# Reshaping a two-helix minibinder against a frog gluconokinase

Target, a probable gluconokinase from Xenopus tropicalis: MIIVIMGVSGSGKTVVGSQLAKKLGWNFYDADDYHPLENKEKMSQGTPLNDQDRHPWLCELHEIMMREKALGQHVVLACSALKRAYRSTLLTGSTPHWPENYQENDDLSSDTLFVHLHGSLEILSRRLLERKGHFMPRTLLDSQIDTLEPPSAPERFIAIDVDKDISVIVSEIEGEVDRKMMLVKSAQKD

Starting binder, a minibinder of 64 residues: SILERRIRKYKSALREVSAQLRQAEREGSSEGEIAELRRRVAILRGLIAARERRLAEERRRAAQ

Predicted complex (target, then binder):
């Protein structure tokens, strides 16, 4: 099973994701660690990434998740995943869907639950200011909010409000994961 | 290249799962466990083959 902790900066993706993975005994990945050098250079210069910059990064994350699944491992991934197209690339990679080359095993949709960490701009801004050694201009947060396409059906997702302690958020997600895993097991036995 | 690195990582995963399968067969593990390990081997071989085809295409284009 794959859990993608998604949301804008300040939502707590990395802290929530790493604590959840530790609690479940699952492997943890932070998507920001996997940007190609070109993207890291752009970000260090203050230049926003576009969709073409993100595509190879999202494909790399897809390949990582494919390998973990093939090894029988469960994964928590912290990734902003703000657009539906980005989430689609995470699930299917760069493999085109055509009849002759379609491979069901390259589609992670049935293995993945998106967890959208959401909150008011006030809460998100406050959390960003409270983080030691981090600075994020309000314009970057505003841009991410404008970019965000919240998950919606038929995407597999849950939404979690971040206006609570991280430990409460992690416990809430763990409970939802356990319920969904129980439901999947019951359906497969039928 | 990126594809070469990805293929190497998939081949490493294939070696790991293949070793687990051989051990499970020697130890007489359950049929369910052996079948699952065989399924993972088949998936990994398919993933490698698809990426190797893509790599061969890239090398042909670069040779022009």
């Amino acid at each position: 099973m794959i859990i993608v902790i998604m949301g804008v900066s300040g939502s707590g993706k990395t802290v929530v994701g790493s604590q959840l993975a530790k609690k479940l005994g699952w492997n943890f990945y932070d998507a920001d660690d996997y940007h190609p050098l070109e993207n890291k250079e752009k970000m260090s210069q203050g230049t926003p990434l576009n969709d073409q910059d993100r595509h190879p990064w999202l494909c790399e994350l897809h390949e990582i998740m494919m390998r973990e699944k093939a090894l029988g491992q469960h994964v928590v991934l912290a990734c902003s995943a703000l657009k539906r197209a980005y989430r689609s690339t995470l699930l299917t990679g760069s493999t085109p869907h055509w009849p002759e080359n379609y491979q069901e095993n390259d589609d992670l949709s049935s293995d993945t639950l998106f967890v959208h960490l959401h909150g008011s701009l006030e809460i998100l801004s406050r959390r960003l200011l409270e983080r030691k050694g981090h600075f994020m201009p309000r314009t970057l947060l505003d841009s991410q909010i404008d970019t965000l396409e919240p998950p919606s059906a038929p995407e597999r997702f849950i939404a979690i409000d971040v206006d609570k302690d991280i430990s409460v958020i992690v416990s809430e997600i763990e409970g939802e994961v356990d319920r969904k895993m129980m439901l999947v097991k019951s359906a497969q036995k039928d | 290249s990126i594809l070469e690195r990805r293929i190497r990582k998939y081949k490493s995963a294939l070696r790991e799962v293949s070793a687990q399968l051989r051990q499970a067969e020697r130890e007489g593990s359950s049929e369910g466990e052996i079948a699952e390990l065989r399924r993972r081997v088949a998936i990994l071989r398919g993933l490698i083959a698809a990426r190797e085809r893509r790599l061969a295409e890239e090398r042909r284009r670069a040779a022009q």

The site centred on a target helix with an acidic stretch at E60 and E63, followed by M66, the basic R67 and a nonpolar end at A70 and L71. The binder's first helix laid R5, R6, K9, Y10 and A13 along it, while its second helix contributed R40, L44, L47 and R51. All structures and outcomes here came from computational prediction, and no binding was measured in the laboratory.

## The middle and far end of the target helix

The first mutant swapped R to Q at position 40 and I to Q at position 43. R40 had rested on the target's A70 and L71 and hydrogen-bonded to the L71 backbone, while I43 had no regular partner. The modelled interaction got much weaker, with no reliable placement for the binder. Glutamine may have been too short to replace R40, though either swap could have been responsible.

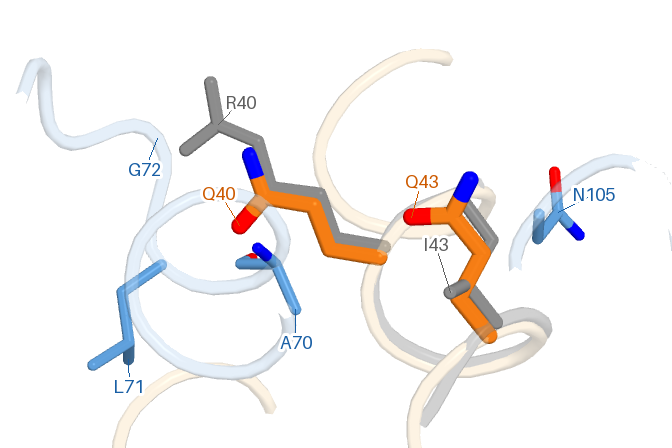
R to Q at 40 and I to Q at 43, overlaid on the earlier pose near A70 and L71, with old side chains gray, new ones orange and target residues blue. Each close-up shows one of several predicted models, with close polar atoms joined by dashes; the discussion ignores those that don't recur across predictions.

Next came K to D at position 9 and A to S at position 50. K9 had lain against the target's R67, positive beside positive, and A50 had grazed Q103. The modelled interaction got stronger, and this mutant became the running best. D9 only brushed R67, S50 gained a hydrogen bond to the target's E104, and Y10 lost its packing against E63. Relief of charge repulsion was a plausible cause, as was the new bond.

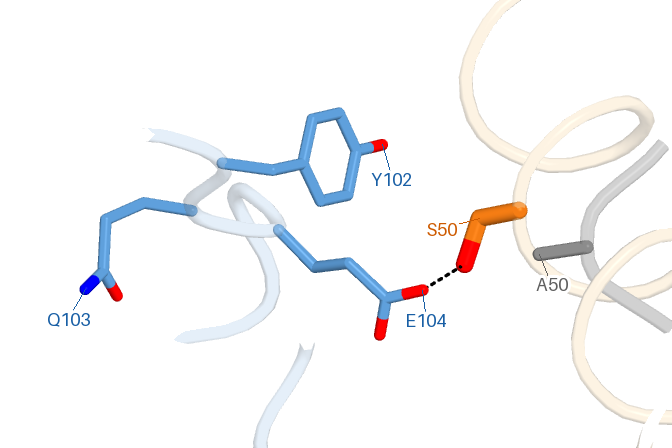
A to S at 50, beside the target's Y102, Q103 and E104.

A triple mutant carried A to F at position 13, R to D at 51 and R to Y at 53. On the target, A13 had touched L71, R51 had formed salt bridges with E63 and D106, and R53 had lain against W98 and Y102, hydrogen-bonding to the latter. The modelled interaction weakened sharply, and no convincing pose emerged. An aspartate facing acidic residues was one likely liability, and a bulky ring at 13 another.

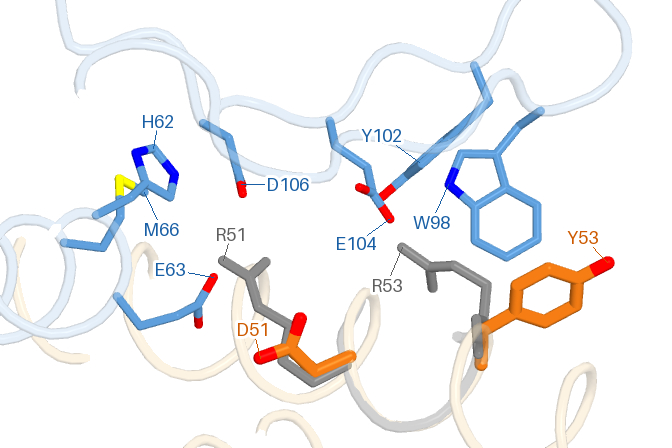
R to Y at 53 and R to D at 51, overlaid on the earlier pose near E63, W98, Y102 and D106.

## The acidic stretch and its neighbours

R to W at position 6 was paired with Y to F at position 10. R6 had bridged to the target's E60 and rested on E63, while Y10 had hydrogen-bonded to E63 and leaned on R67. The modelled interaction stayed about the same, so the running best was kept. W6 spread over C59, E60 and E63, with a hydrogen bond to E60, and F10 covered E63, M66 and R67. Broader packing may have offset the lost polar bonds.

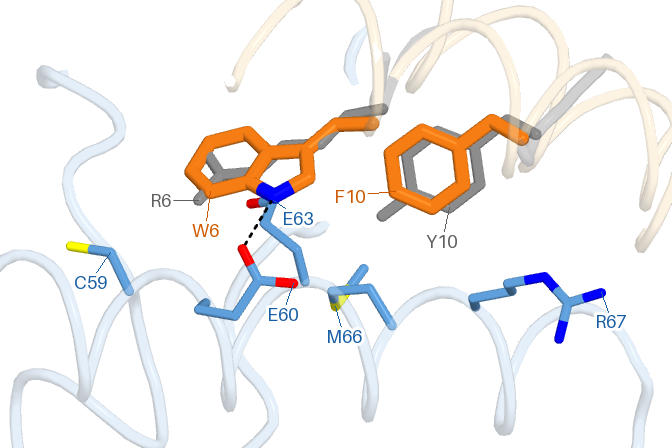
R to W at 6 and Y to F at 10, with the target's C59, E60, E63, M66 and R67.

Another mutant swapped A to R at position 13, next to the target's L71, and R to E at position 53, which had engaged W98 and Y102. The modelled interaction became far weaker, leaving the pose uncertain. A long, charged side chain probably suited the spot beside L71 poorly, although the charge reversal at 53 could also have mattered.

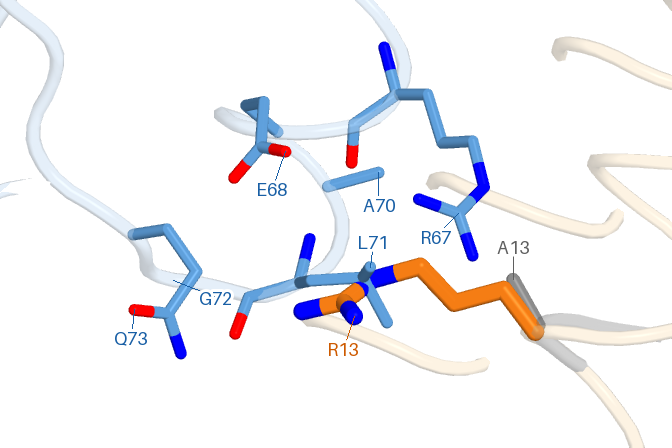
A to R at 13, overlaid on the earlier pose near R67, A70 and L71.

On the second helix, R to Y at position 40 came with L to Y at 47 and R to T at 54. R40 had held the target's L71 and G72, L47 had skimmed M66, A70 and D106, and R54 had contacted S94 and P96 and bridged to E104 and D106. The modelled interaction got weaker. The binder settled elsewhere, with Y40 on H118 and A159, Y47 near G119, L121 and I145, and T54 unpartnered. The move suggested that the original site no longer held it as well.

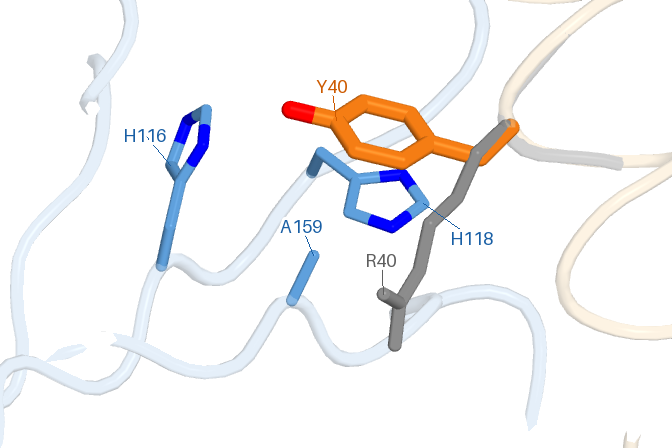
R to Y at 40 near H116, H118 and A159, with the old binder overlaid on the new pose.

The next swaps were R to M at position 6, A to G at 13 and R to L at 51. Both arginines had formed salt bridges with target acids, and A13 had touched L71. A much weaker modelled interaction followed, without a dependable pose. Methionine and leucine cannot pair with charges, and glycine tends to loosen helices, so several causes were possible.

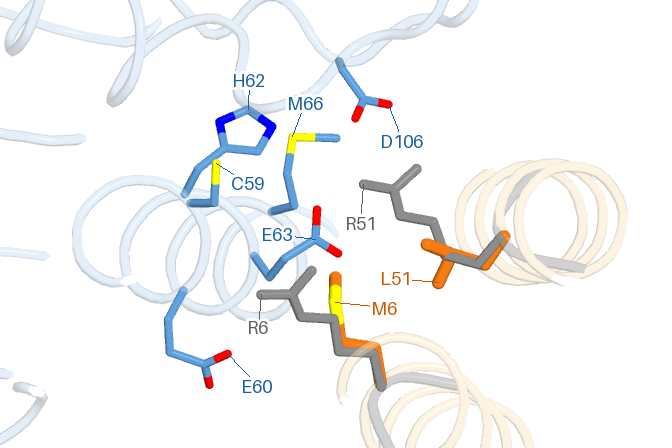
R to M at 6 and R to L at 51, overlaid on the earlier pose near E60, E63 and D106.

## The loop around W98 and the adjoining helix

R to V at position 53 and R to E at position 54 replaced the residues that had gripped the target from S94 to D106. The modelled interaction was essentially unchanged, and neither swap was kept. V53 and E54 made only glancing contact with the loop. The pose shifted, so that S50 hydrogen-bonded to the H97 backbone while R40 let go of L71 and G72. Despite their extensive contacts, the two replaced arginines appeared dispensable.

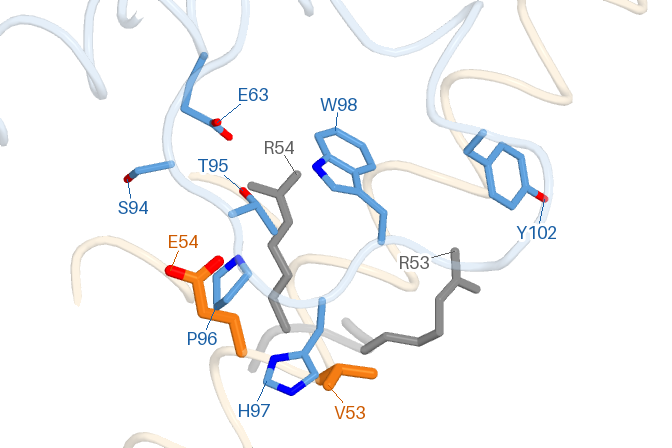
R to E at 54 and R to V at 53, beside the target loop from S94 to W98.

A further mutant combined R to K at position 40, which had bonded to the target's L71 backbone, with R to H at position 51, the partner of E63 and D106. This made the modelled interaction weaker. In a different pose, K40 still touched L71, but H51 packed against and hydrogen-bonded to Y34. Histidine is shorter than arginine and mostly uncharged, so it may have failed to hold the acidic pair.

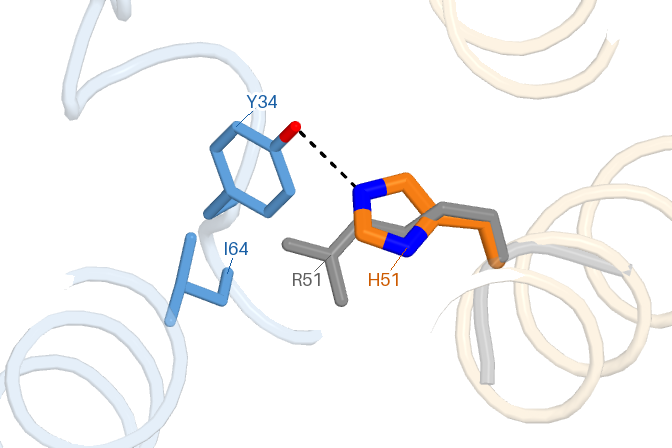
R to H at 51 near Y34 and I64, with the old binder overlaid on the new pose.

## Along the target helix from P56 to L71

Y to F at position 10 returned, now with R to E at position 6. The old residues had bonded to the target's E63 and E60, respectively. The modelled interaction got much weaker, and the binder found no trustworthy pose. Since F10 had been tolerated alongside W6, the comparison pointed to E6, whose negative charge was probably repelled by E60 and E63.

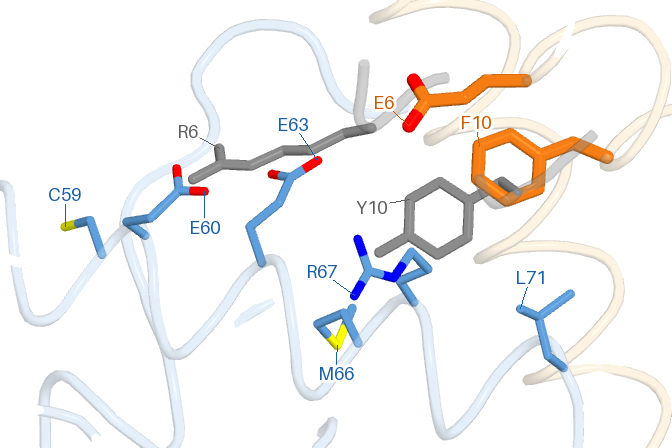
Y to F at 10 and R to E at 6, near the target's E60, E63 and R67.

The following mutant carried R to A at position 6, Q to E at 23 and L to A at 44. R6 had engaged the target's E60 and E63, Q23 had no steady partner, and L44 had rested on A70. The modelled interaction became much stronger, and all three swaps entered the running best.

A6 packed against E63, A44 only grazed A70, and E23 stayed out of contact. Along the first helix, I2 now met P56, D9 met R67 and Y10 met M66, although R40 lost hold of L71. Smaller side chains may have let the helices seat more snugly, but no single swap could be credited.

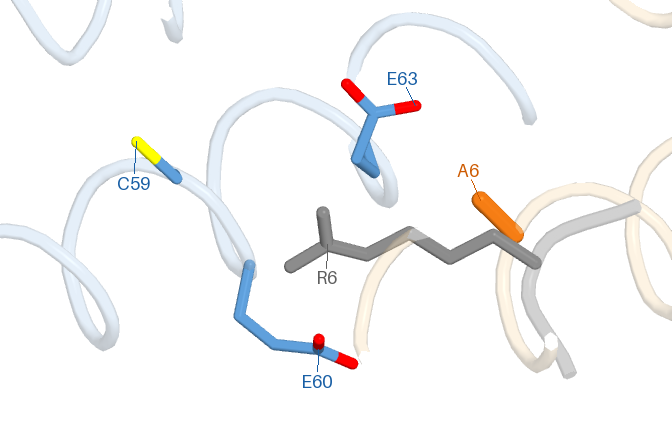
R to A at 6, facing the target's C59, E60 and E63.

V to F at position 17, L to F at 47 and S to D at 50 were then tested together. V17 had touched the target's L71 and L47 its M66, while S50 by now had no regular contact. The modelled interaction weakened greatly, with no reliable pose. The rings may have crowded the interface, or D50 may have been repelled by nearby acids.

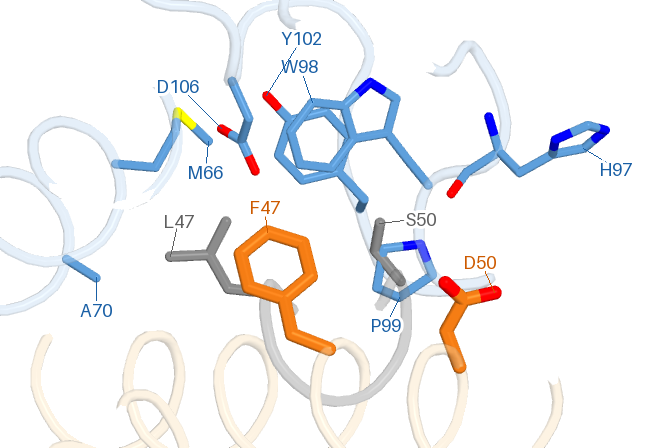
L to F at 47 and S to D at 50, near the target's M66, W98 and D106.

Two conservative swaps followed, I to M at position 2 and I to L at position 43. I2 had sat on the target's P56, and I43 on A70. The modelled interaction strengthened, giving a new running best. M2 lay across C59 and E60, and L43 reached K69 as well as A70, while R54 lost its salt bridge to D106. Without isoleucine's branch near the backbone, both side chains may have fitted the surface more easily, and both also favor helices.

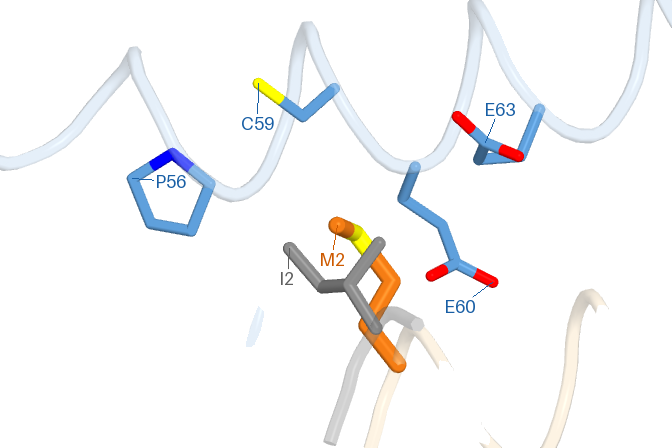
I to M at 2, with the target's P56, C59, E60 and E63.

The next mutant swapped A to M at position 6, against the target's E63, and A to V at position 44, at the edge of A70. The modelled interaction got far weaker, and no credible pose remained. Added bulk may have spoiled the close fit, though the earlier tolerance of W6 and L44 argued against a simple size limit.

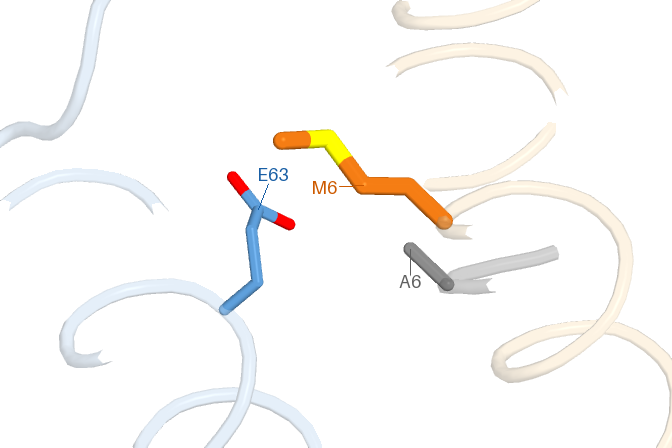
A to M at 6, beside the target's E63.

## The acidic residues and the rim of the site

S to I at position 50, which had no steady partner, was joined by R to H at position 51, which had bridged the target's E63 and D106. The result was a much weaker modelled interaction. I50 packed against W98 and P99, and H51 hydrogen-bonded to E63 but did not reach D106. The added packing apparently could not make up for the salt bridges.

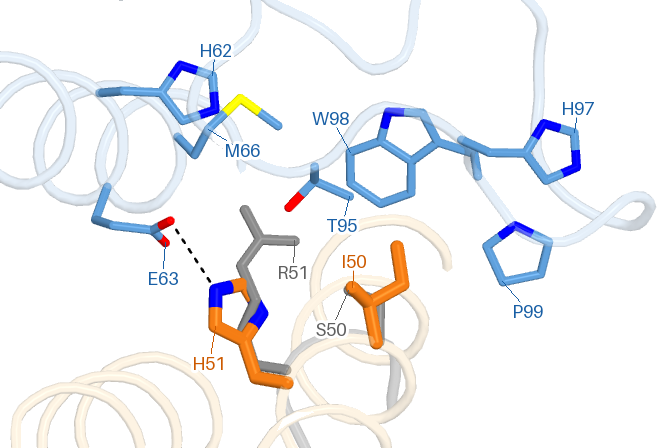
R to H at 51 and S to I at 50, near the target's E63, W98 and P99.

Another pair was R to A at position 5, the salt-bridge partner of the target's E60, and R to M at position 40, which had rested on A70 and G72. The modelled interaction weakened markedly. The binder moved to a different surface, with M40 on M136 and A5 out of contact. These arginines had sat at opposite ends of the site, and either may have helped keep it in place.

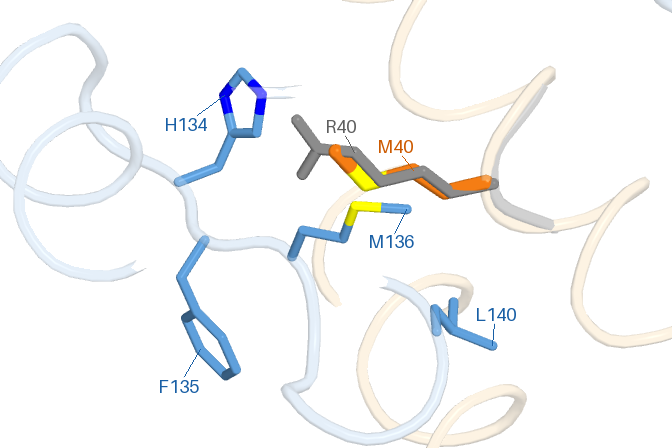
R to M at 40 near F135, M136 and L140, with the old binder overlaid on the new pose.

A to Y at position 6 came with R to M at position 51. Both old residues had touched the target's E63, and R51 had also paired with D106. The modelled interaction was far weaker, and the placement unreliable. Methionine has much of arginine's length but no charge, which was a likely problem, although Y6 may have contributed.

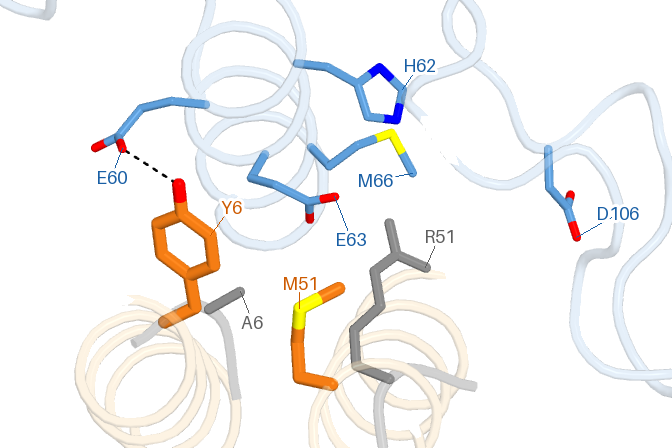
R to M at 51 and A to Y at 6, near the target's E60, E63 and D106.

L to Y at position 43, on the target's K69 and A70, was combined with R to H at position 51, between E63 and D106. The modelled interaction got much weaker. Y43 kept the packing and added a hydrogen bond to the N105 backbone, H51 bonded only to E63, and M2 slipped off E60. As in the other H51 mutants, losing the salt bridges was the likeliest explanation.

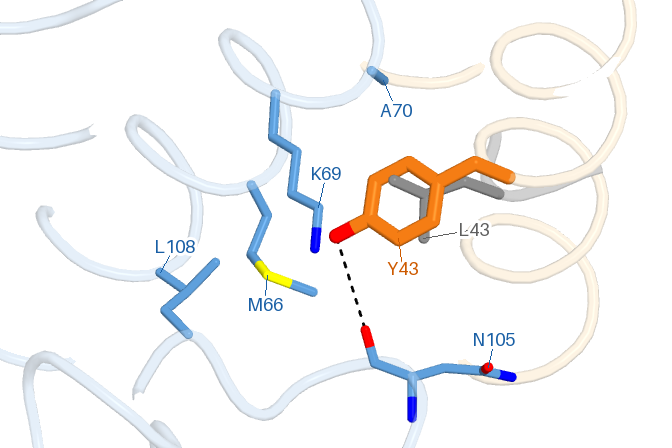
L to Y at 43, with the target's K69, A70 and N105.

## What the target wants from a binder

The best design overall carried M2, A6, D9, E23, L43, A44 and S50. Its modelled interaction was much stronger than that of the starting binder, and its interface was predicted with confidence.

Final binder: SMLERAIRDYKSALREVSAQLREAEREGSSEGEIAELRRRVALARGLIASRERRLAEERRRAAQ

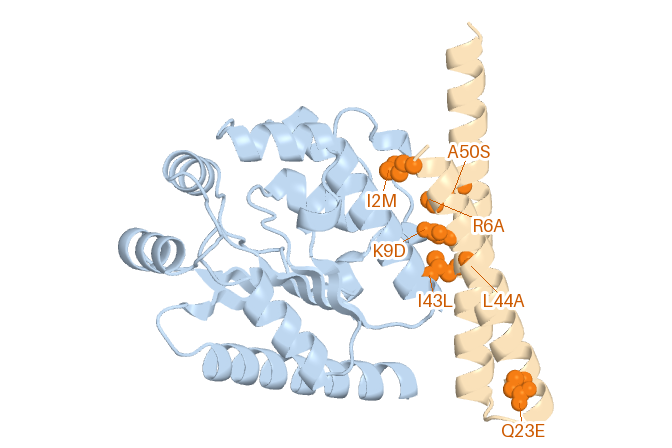
The whole final complex, with the target pale blue, the binder pale orange and side chains that differ from the start as orange spheres.

The predictions favor arginines at binder position 51, bridging the target's E63 and D106, and at position 40, over A70 and G72. Every mutant that replaced either had a weaker modelled interaction, though always alongside other swaps. Along the target helix, the favored design sets M2 on C59 and E60, R5 against E60, and an acid at position 9 opposite R67. The ring of Y10 covers M66 and R67 and hydrogen-bonds to E63.

Elsewhere the predictions favor modest nonpolar side chains: alanines at 6 and 44, A13 and V17 against L71, L43 on K69 and A70, and L47 on M66. They argue against an acid at 6 or 51, and more tentatively against replacing A13 or putting large rings at 17 and 47. Contacts with the loop around W98 appear to be optional, and are a poor trade for the salt bridges of R51.